User: What surface does this nanobody cover on its target, a Toprim domain-containing protein from Nostocales?
Target sequence: MGYALGTKRTKGWFYFYLGGKPTDEIHSCVLCKSPIDALSCGALGIAANSGMPQTRMMFLAVDSPKSLPLDFLSKVRAITVACSHDDMGRSMAQAIKELLPHSNIVQPQALDWNAELLQYSRQEKVRLQEAEKKKNRGLER
Starting nanobody: QVQLVESGGGLVQAGGSLRLSCAASGSISSYYVMGWYRQAPGKQRELVAAILGGVTTFYADSVKGRFTLSRDNAKNTVYLQMNSLKPEDTAVYYCNVIKYGNYWGQGTQVTVSS

This is the structural model for those sequences.
Amino acid sequence: MGYALGTKRTKGWFYFYLGGKPTDEIHSCVLCKSPIDALSCGALGIAANSGMPQTRMMFLAVDSPKSLPLDFLSKVRAITVACSHDDMGRSMAQAIKELLPHSNIVQPQALDWNAELLQYSRQEKVRLQEAEKKKNRGLER
Amino acid sequence: QVQLVESGGGLVQAGGSLRLSCAASGSISSYYVMGWYRQAPGKQRELVAAILGGVTTFYADSVKGRFTLSRDNAKNTVYLQMNSLKPEDTAVYYCNVIKYGNYWGQGTQVTVSS
Repeated sequence: MGYALGTKRTKGWFYFYLGGKPTDEIHSCVLCKSPIDALSCGALGIAANSGMPQTRMMFLAVDSPKSLPLDFLSKVRAITVACSHDDMGRSMAQAIKELLPHSNIVQPQALDWNAELLQYSRQEKVRLQEAEKKKNRGLER
Repeated sequence: QVQLVESGGGLVQAGGSLRLSCAASGSISSYYVMGWYRQAPGKQRELVAAILGGVTTFYADSVKGRFTLSRDNAKNTVYLQMNSLKPEDTAVYYCNVIKYGNYWGQGTQVTVSS
């Protein structure tokens, strides 16, 4: 039941679910600044774990901490604040932490989570190409 | 280097249907994200629908139940079936895919008249 999730106070917030069964309680929520960051975090989770999470996860993008559905989020067991790697992202994450003290702040190595996904994908491409070259050299011996 | 070409836009009356296509110049079977955004005049670009990891499809609340996202890996094409169209759906629709980069199509206009 997503009644609290349908309450908007500002423009631009967006959410989706991954993992578990549709009827499961939402075990965790990842908070992002934008839909593309939320999608990127979801894609990273699928790629890194080689599959779907076993628990029901929500990915939520909001414009500001004022847009957060706090009544709903206070009941979620695990909240990750997936901030951008800049001063504004850190400031927004800290504001969210004050509103949701049980949350954890996670920062990407790259500028933002979309950039993190792109970096991961390029590293995977190189790794797969190197593995294929080693396999081919071994066969030719 | 992926090139994306959208097609299928046009003028349609409210209640009508359109099917948008996004043809990719390369394989789409391993993309992390494939989806559609739209932008109405004077508004910010918004996400409409996306497929994550090739397995999970989601939709913006404003289009749920009316739009269906699908893909055909053999044709390297992503589709957006748009039913029960409303004037509020009027926008330029952009295909987006994410793999080694963010790739965007040129956009296709959808106009829904009342």

Model: It covers a largely hydrophobic patch formed by the target's Phe14 to Leu18 strand and Pro35 to Ile46 helix, plus a more polar helical stretch from Asn114 to Leu128. Numbering is sequential along each chain, not an antibody scheme. All structures and binding effects here are computed, and none is measured.

User: Each variant is compared with the parent sequence, the best so far. What happens with Y32W, V33A and I98V together?

Model: In CDR1, Tyr32 lies against the target's Leu117, Tyr120 and Ser121, and Val33 against its Leu39. Ile98 in CDR3 meets target Ile36 and Leu117. The variant is far inferior by the score, with no reliable placement. Lost hydrophobic contact may contribute, but no single mutation can be blamed.

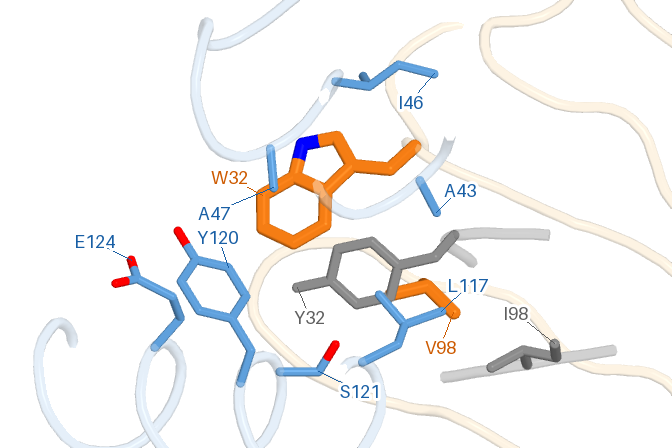
Y32W and I98V near target Leu117, Tyr120 and Ser121, with old side chains gray, new ones orange and target residues blue. Throughout, dashed lines are the polar contacts of just the one model drawn; the discussion ignores those that don't recur across predictions.

User: What about K99L?

Model: Lys99 in CDR3 makes a backbone hydrogen bond to target Ser121. By the model, the variant is less likely to bind, and its position is uncertain. Leucine has the same backbone groups, so that bond does not explain the result.

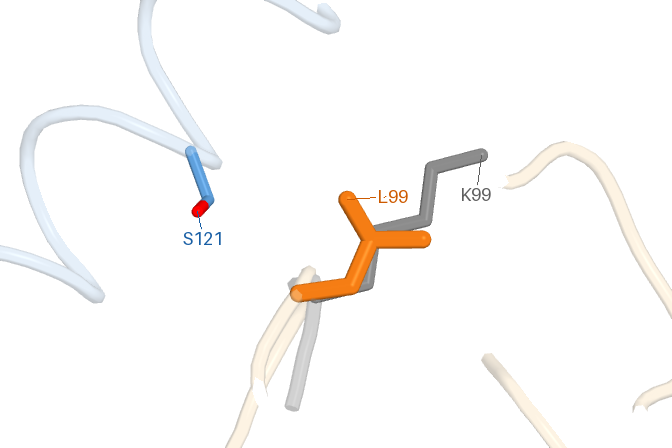
K99L beside target Ser121.

User: And Y32K alone?

Model: This removes the ring resting on target Leu117, Tyr120 and Ser121. The score rates it far inferior, and no dependable pose emerges. In this background, a flexible lysine may not make up for the broad aromatic face.

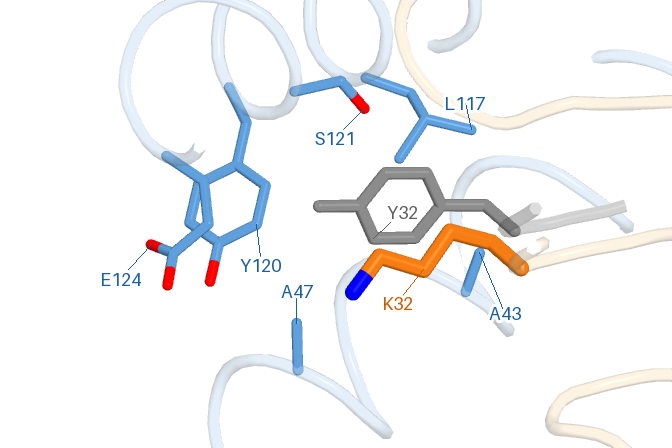
Y32K near target Leu117, Tyr120, Ser121 and Glu124.

User: Suppose Y32K comes with T56I and F58A?

Model: Besides Tyr32, this changes two CDR2 residues: Thr56, which touches target Met52, and Phe58, which touches target Phe14, Phe16 and Leu39. The combination is superior by the score and becomes the parent sequence.

Lys32 keeps the Leu117 contact and forms a salt bridge with target Glu124. Ile56 reaches target Leu18 as well as Met52, Ala58 still meets both phenylalanines, and framework Lys64 gains a hydrogen bond to target Tyr15. Since Y32K alone is unfavorable, one or both CDR2 mutations seem to let the lysine work.

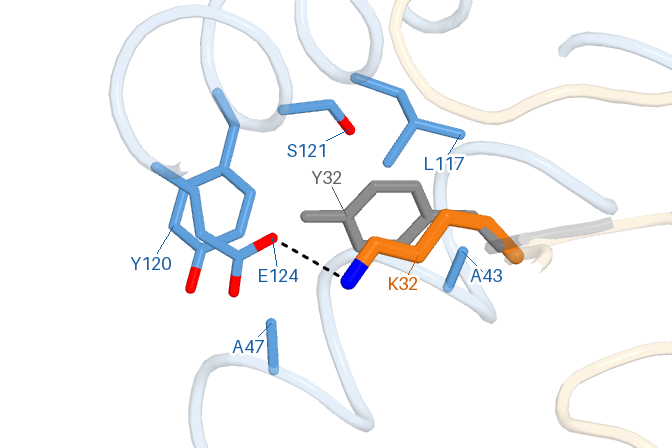
Y32K with target Leu117, Tyr120, Ser121 and Glu124.

User: How does N102S fare on that parent?

Model: Asn102 in CDR3 hydrogen-bonds to target Asn114. The model finds the variant far less likely to bind and cannot place it with confidence. Serine may be too short to keep a bond that matters in this parent.

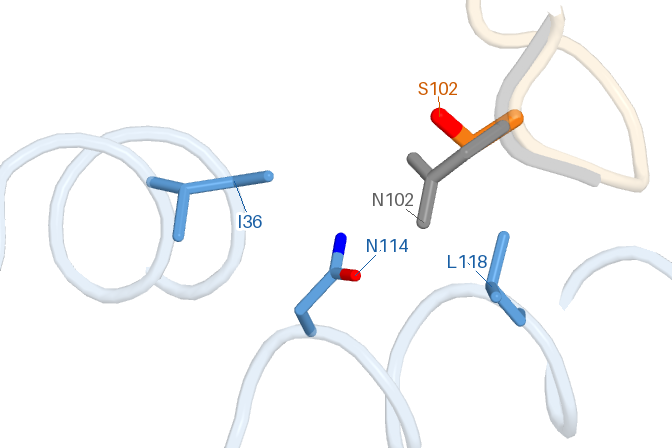
N102S, laid onto the parent's pose, near target Ile36, Asn114 and Leu118.

User: What if A58F restores the phenylalanine?

Model: Ala58 sits against target Phe14 and Phe16. The reversal is far inferior by the score and has no settled pose. This isolates position 58: alongside Lys32 and Ile56, alanine is preferred, perhaps because a ring crowds the target's strand.

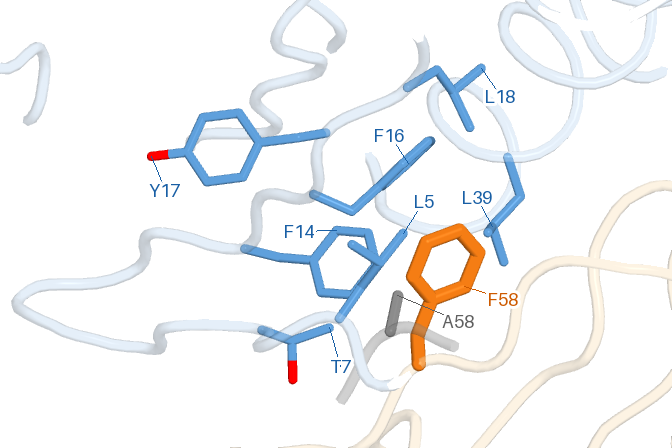
A58F near target Phe14, Phe16 and Leu39.

User: What do K32I, I56L and A58M do together?

Model: Lys32 contacts target Leu117 and Glu124, Ile56 target Leu18 and Met52, and Ala58 the two phenylalanines. Binding is far less likely by the model, which offers no trustworthy arrangement. Losing the salt bridge or adding bulk at 58 could be responsible, but the effects cannot be separated.

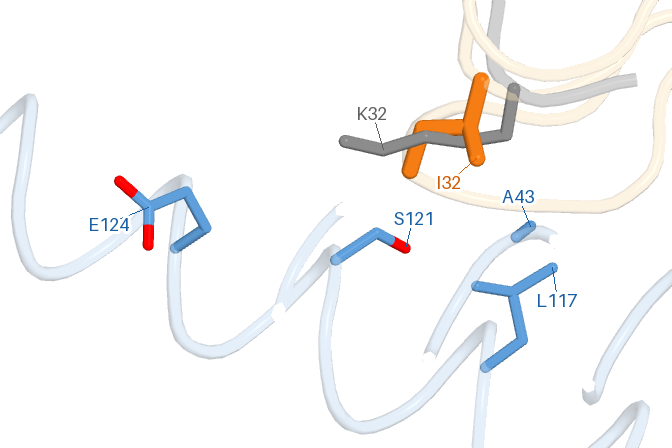
K32I near target Leu117, Ser121 and Glu124.

User: And N102L?

Model: This again replaces the amide bonded to target Asn114. By the score it is far inferior, and docking is uncertain. Leucine is close to asparagine in size but has no side-chain hydrogen-bonding groups, which again suggests this parent relies on the bond.

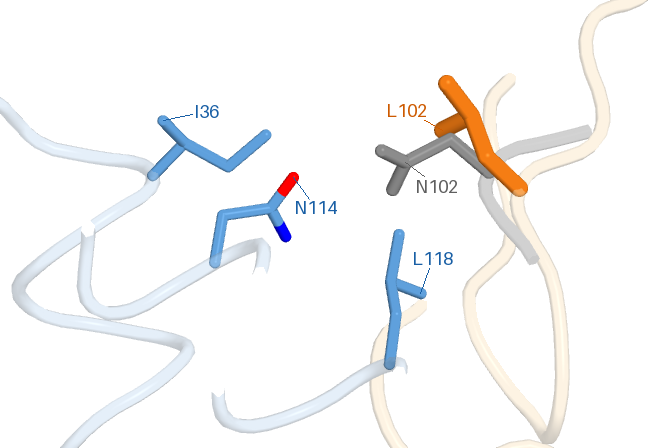
N102L, laid onto the parent's pose, near target Ile36, Asn114 and Leu118.

User: What about I98V by itself?

Model: Ile98 rests against target Ile36 and Leu117. The score is essentially unchanged, so the parent stays. Val98 only grazes target Asn114, Leu117 and Leu118, suggesting that isoleucine's extra carbon adds little here.

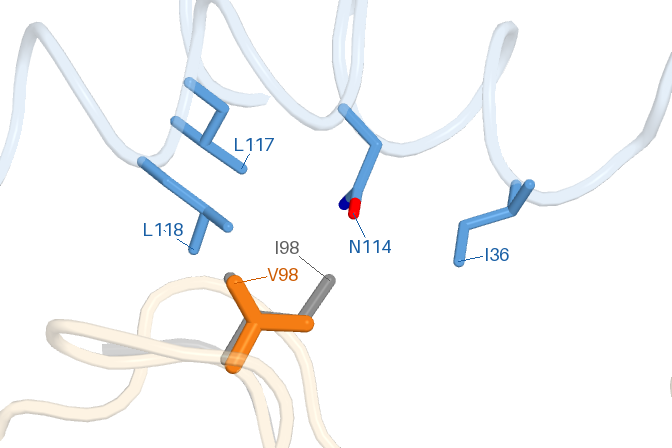
I98V among target Ile36, Asn114, Leu117 and Leu118.

User: How about L52A, Y59H and N102F?

Model: Leu52 in CDR2 nestles among target Phe16, Leu18, Gly42, Ala43 and Ile46. Tyr59 brushes target Phe14, and Asn102 bonds to target Asn114. This variant is inferior by the score.

The nanobody adopts a different pose, with Ala52 against target Phe14 and Phe16, Phe102 against target Ala43 and Leu117, and His59 making no consistent contact. Shrinking Leu52 may remove an anchor, though the other mutations could also drive the shift.

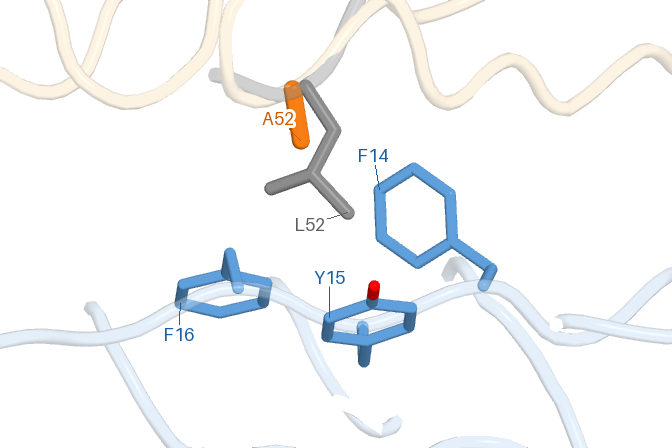
L52A, with the old binder laid onto the new pose, near target Phe14, Tyr15 and Phe16.

User: What does V33I do?

Model: Val33 touches target Leu39. With isoleucine, the model makes binding more likely, and this becomes the parent sequence. Ile33 still meets Leu39, while the binder's Ile98 loses its close contact with target Leu117. The contacts do not explain the gain, though a slightly larger side chain with the same branching near the backbone may fill the space better.

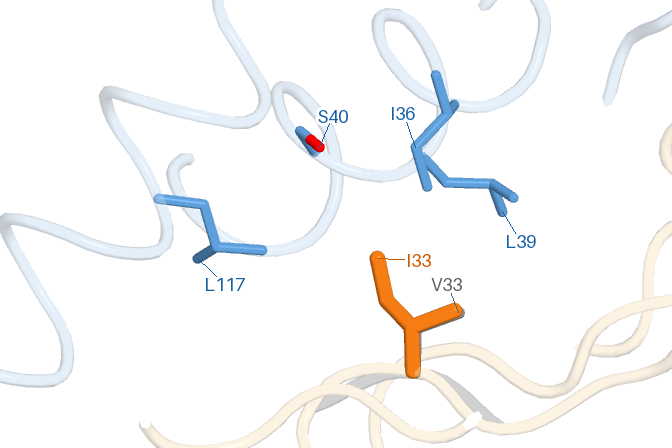
V33I among target Ile36, Leu39, Ser40 and Leu117.

User: And N102S in this background?

Model: Asn102 now only skims target Asn114 and Leu118, without its hydrogen bond. The variant is superior by the score and is carried forward. Ser102 settles against Leu118, while the binder's Tyr100 loses its contact with target Ser121 and its backbone bond to target Arg122.

The same mutation is strongly unfavorable before V33I. Plausibly, once asparagine no longer bonds, replacing it costs little and a smaller residue fits more closely.

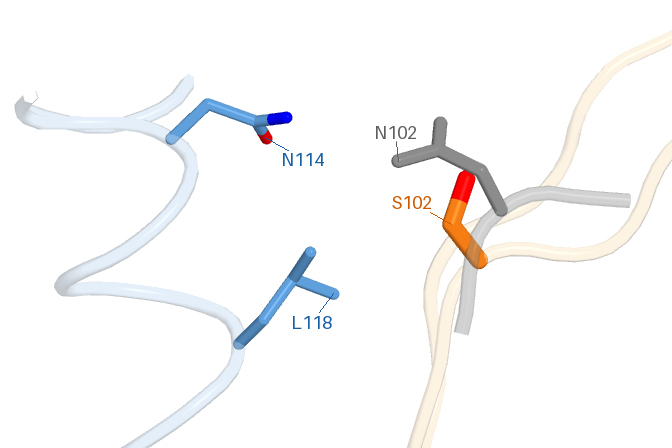
N102S beside target Asn114 and Leu118.

User: What about Y100I?

Model: Tyr100 in CDR3 leans on target Lys125. The variant is less likely to bind, by the model. Ile100 touches the same residue, so the partners alone give no explanation, but a flat ring may cover lysine's long chain better.

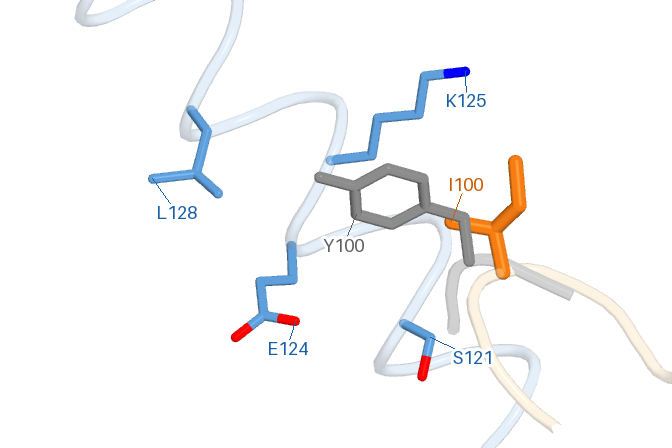
Y100I near target Ser121, Glu124, Lys125 and Leu128.

User: And A50L?

Model: Ala50 in CDR2 lies against target Leu39. The score puts leucine far below it, with no reliable pose. The binder's Ile33, Leu47 and Leu52 also surround Leu39, so there is probably no room for a larger side chain.

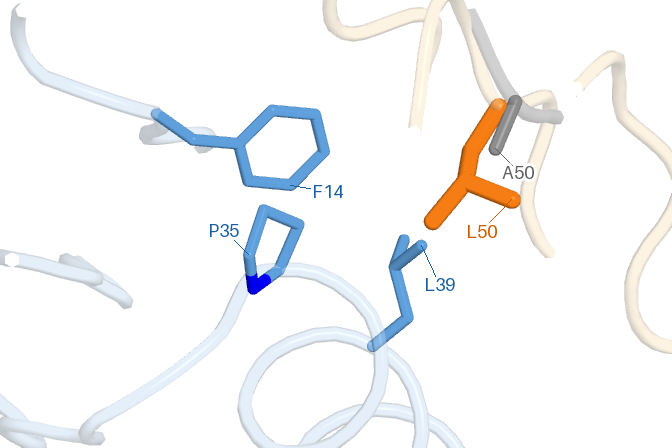
A50L, laid onto the parent's pose, near target Phe14, Pro35 and Leu39.

User: How does Y59L compare?

Model: Tyr59 in CDR2 makes only glancing contact with target Phe14. The model finds binding about equally likely, and tyrosine is kept. Leu59 is just as marginal, so this position seems to contribute little.

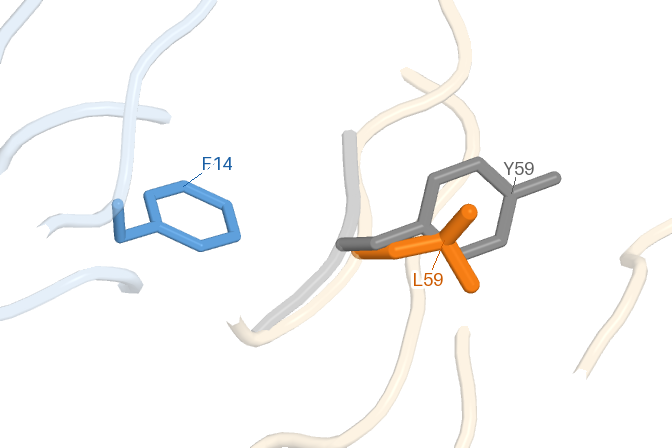
Y59L beside target Phe14.

User: What happens with I98A?

Model: In this parent, Ile98 lightly touches target Ile36, Asn114, Leu117 and Leu118. Alanine is far inferior by the score.

Ala98 merely brushes Leu118, and other contacts rearrange. The binder's Ile33 gains target Leu117 and Tyr100 regains target Ser121 and Arg122, but Ile56 loses target Phe16 and Ser102 loses Leu118. Given that valine is tolerated in an earlier parent, position 98 may need enough bulk to support the interface, even when its own contacts are light.

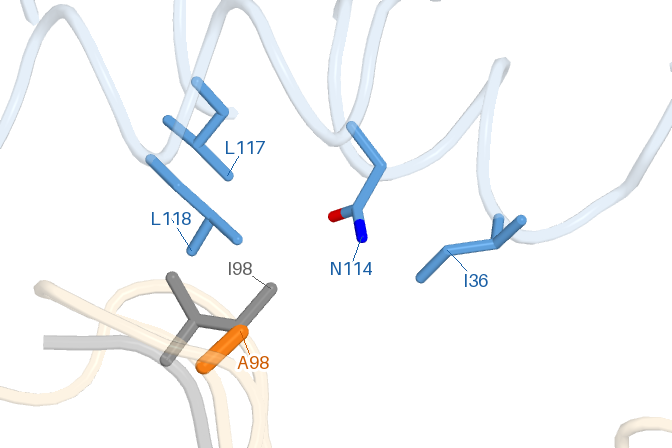
I98A among target Ile36, Asn114, Leu117 and Leu118.

User: And I33L?

Model: Ile33 sits against target Leu39. By the model, the variant is far less likely to bind, and its placement is unresolved. Leucine is the same size but branches farther from the backbone than valine or isoleucine, so shape probably matters here.

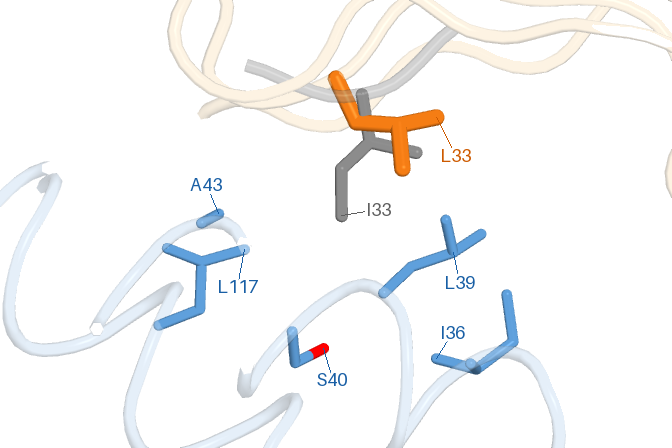
I33L among target Ile36, Leu39, Ser40, Ala43 and Leu117.

User: Which design is best overall?

Model: It carries Y32K, V33I, T56I, F58A and N102S. It is far superior to the start by the score, and its predicted interface is confident.
Final nanobody: QVQLVESGGGLVQAGGSLRLSCAASGSISSYKIMGWYRQAPGKQRELVAAILGGVITAYADSVKGRFTLSRDNAKNTVYLQMNSLKPEDTAVYYCNVIKYGSYWGQGTQVTVSS

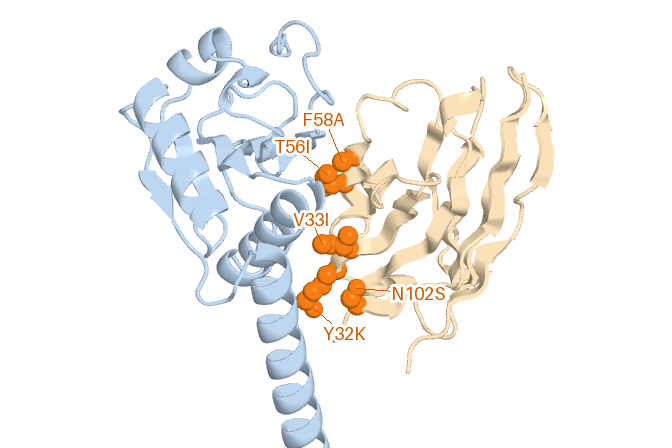
The final complex, with the target pale blue, the binder pale orange and side chains that differ from the start as orange spheres.

User: So what does this target want from a binder?

Model: The predictions favor a closely fitted hydrophobic center. The binder's Ile33, Leu47, Ala50 and Leu52 surround target Leu39, while Leu52, Ile56 and Ala58 cover the strand bearing target Phe14, Phe16 and Leu18. Isoleucine is preferred at 33, and alanine at 50 and 58, although positions 52 and 56 are never changed alone.

Around that center, they favor Lys32 paired with target Glu124, given the accompanying CDR2 mutations, along with Lys99 by target Ser121 and a tyrosine at 100 against target Lys125. Framework Lys64 bonds to target Tyr15. Position 102 suits asparagine while it bonds to target Asn114, and serine against target Leu118 once Ile33 is present.

The changes to avoid are added bulk at 50 or 58, leucine at 33 or 99, isoleucine at 100 and trimming 98 to alanine. Because Y32K and N102S each fare differently with different partners, a mutation's predicted effect should be rechecked whenever the rest of the interface changes.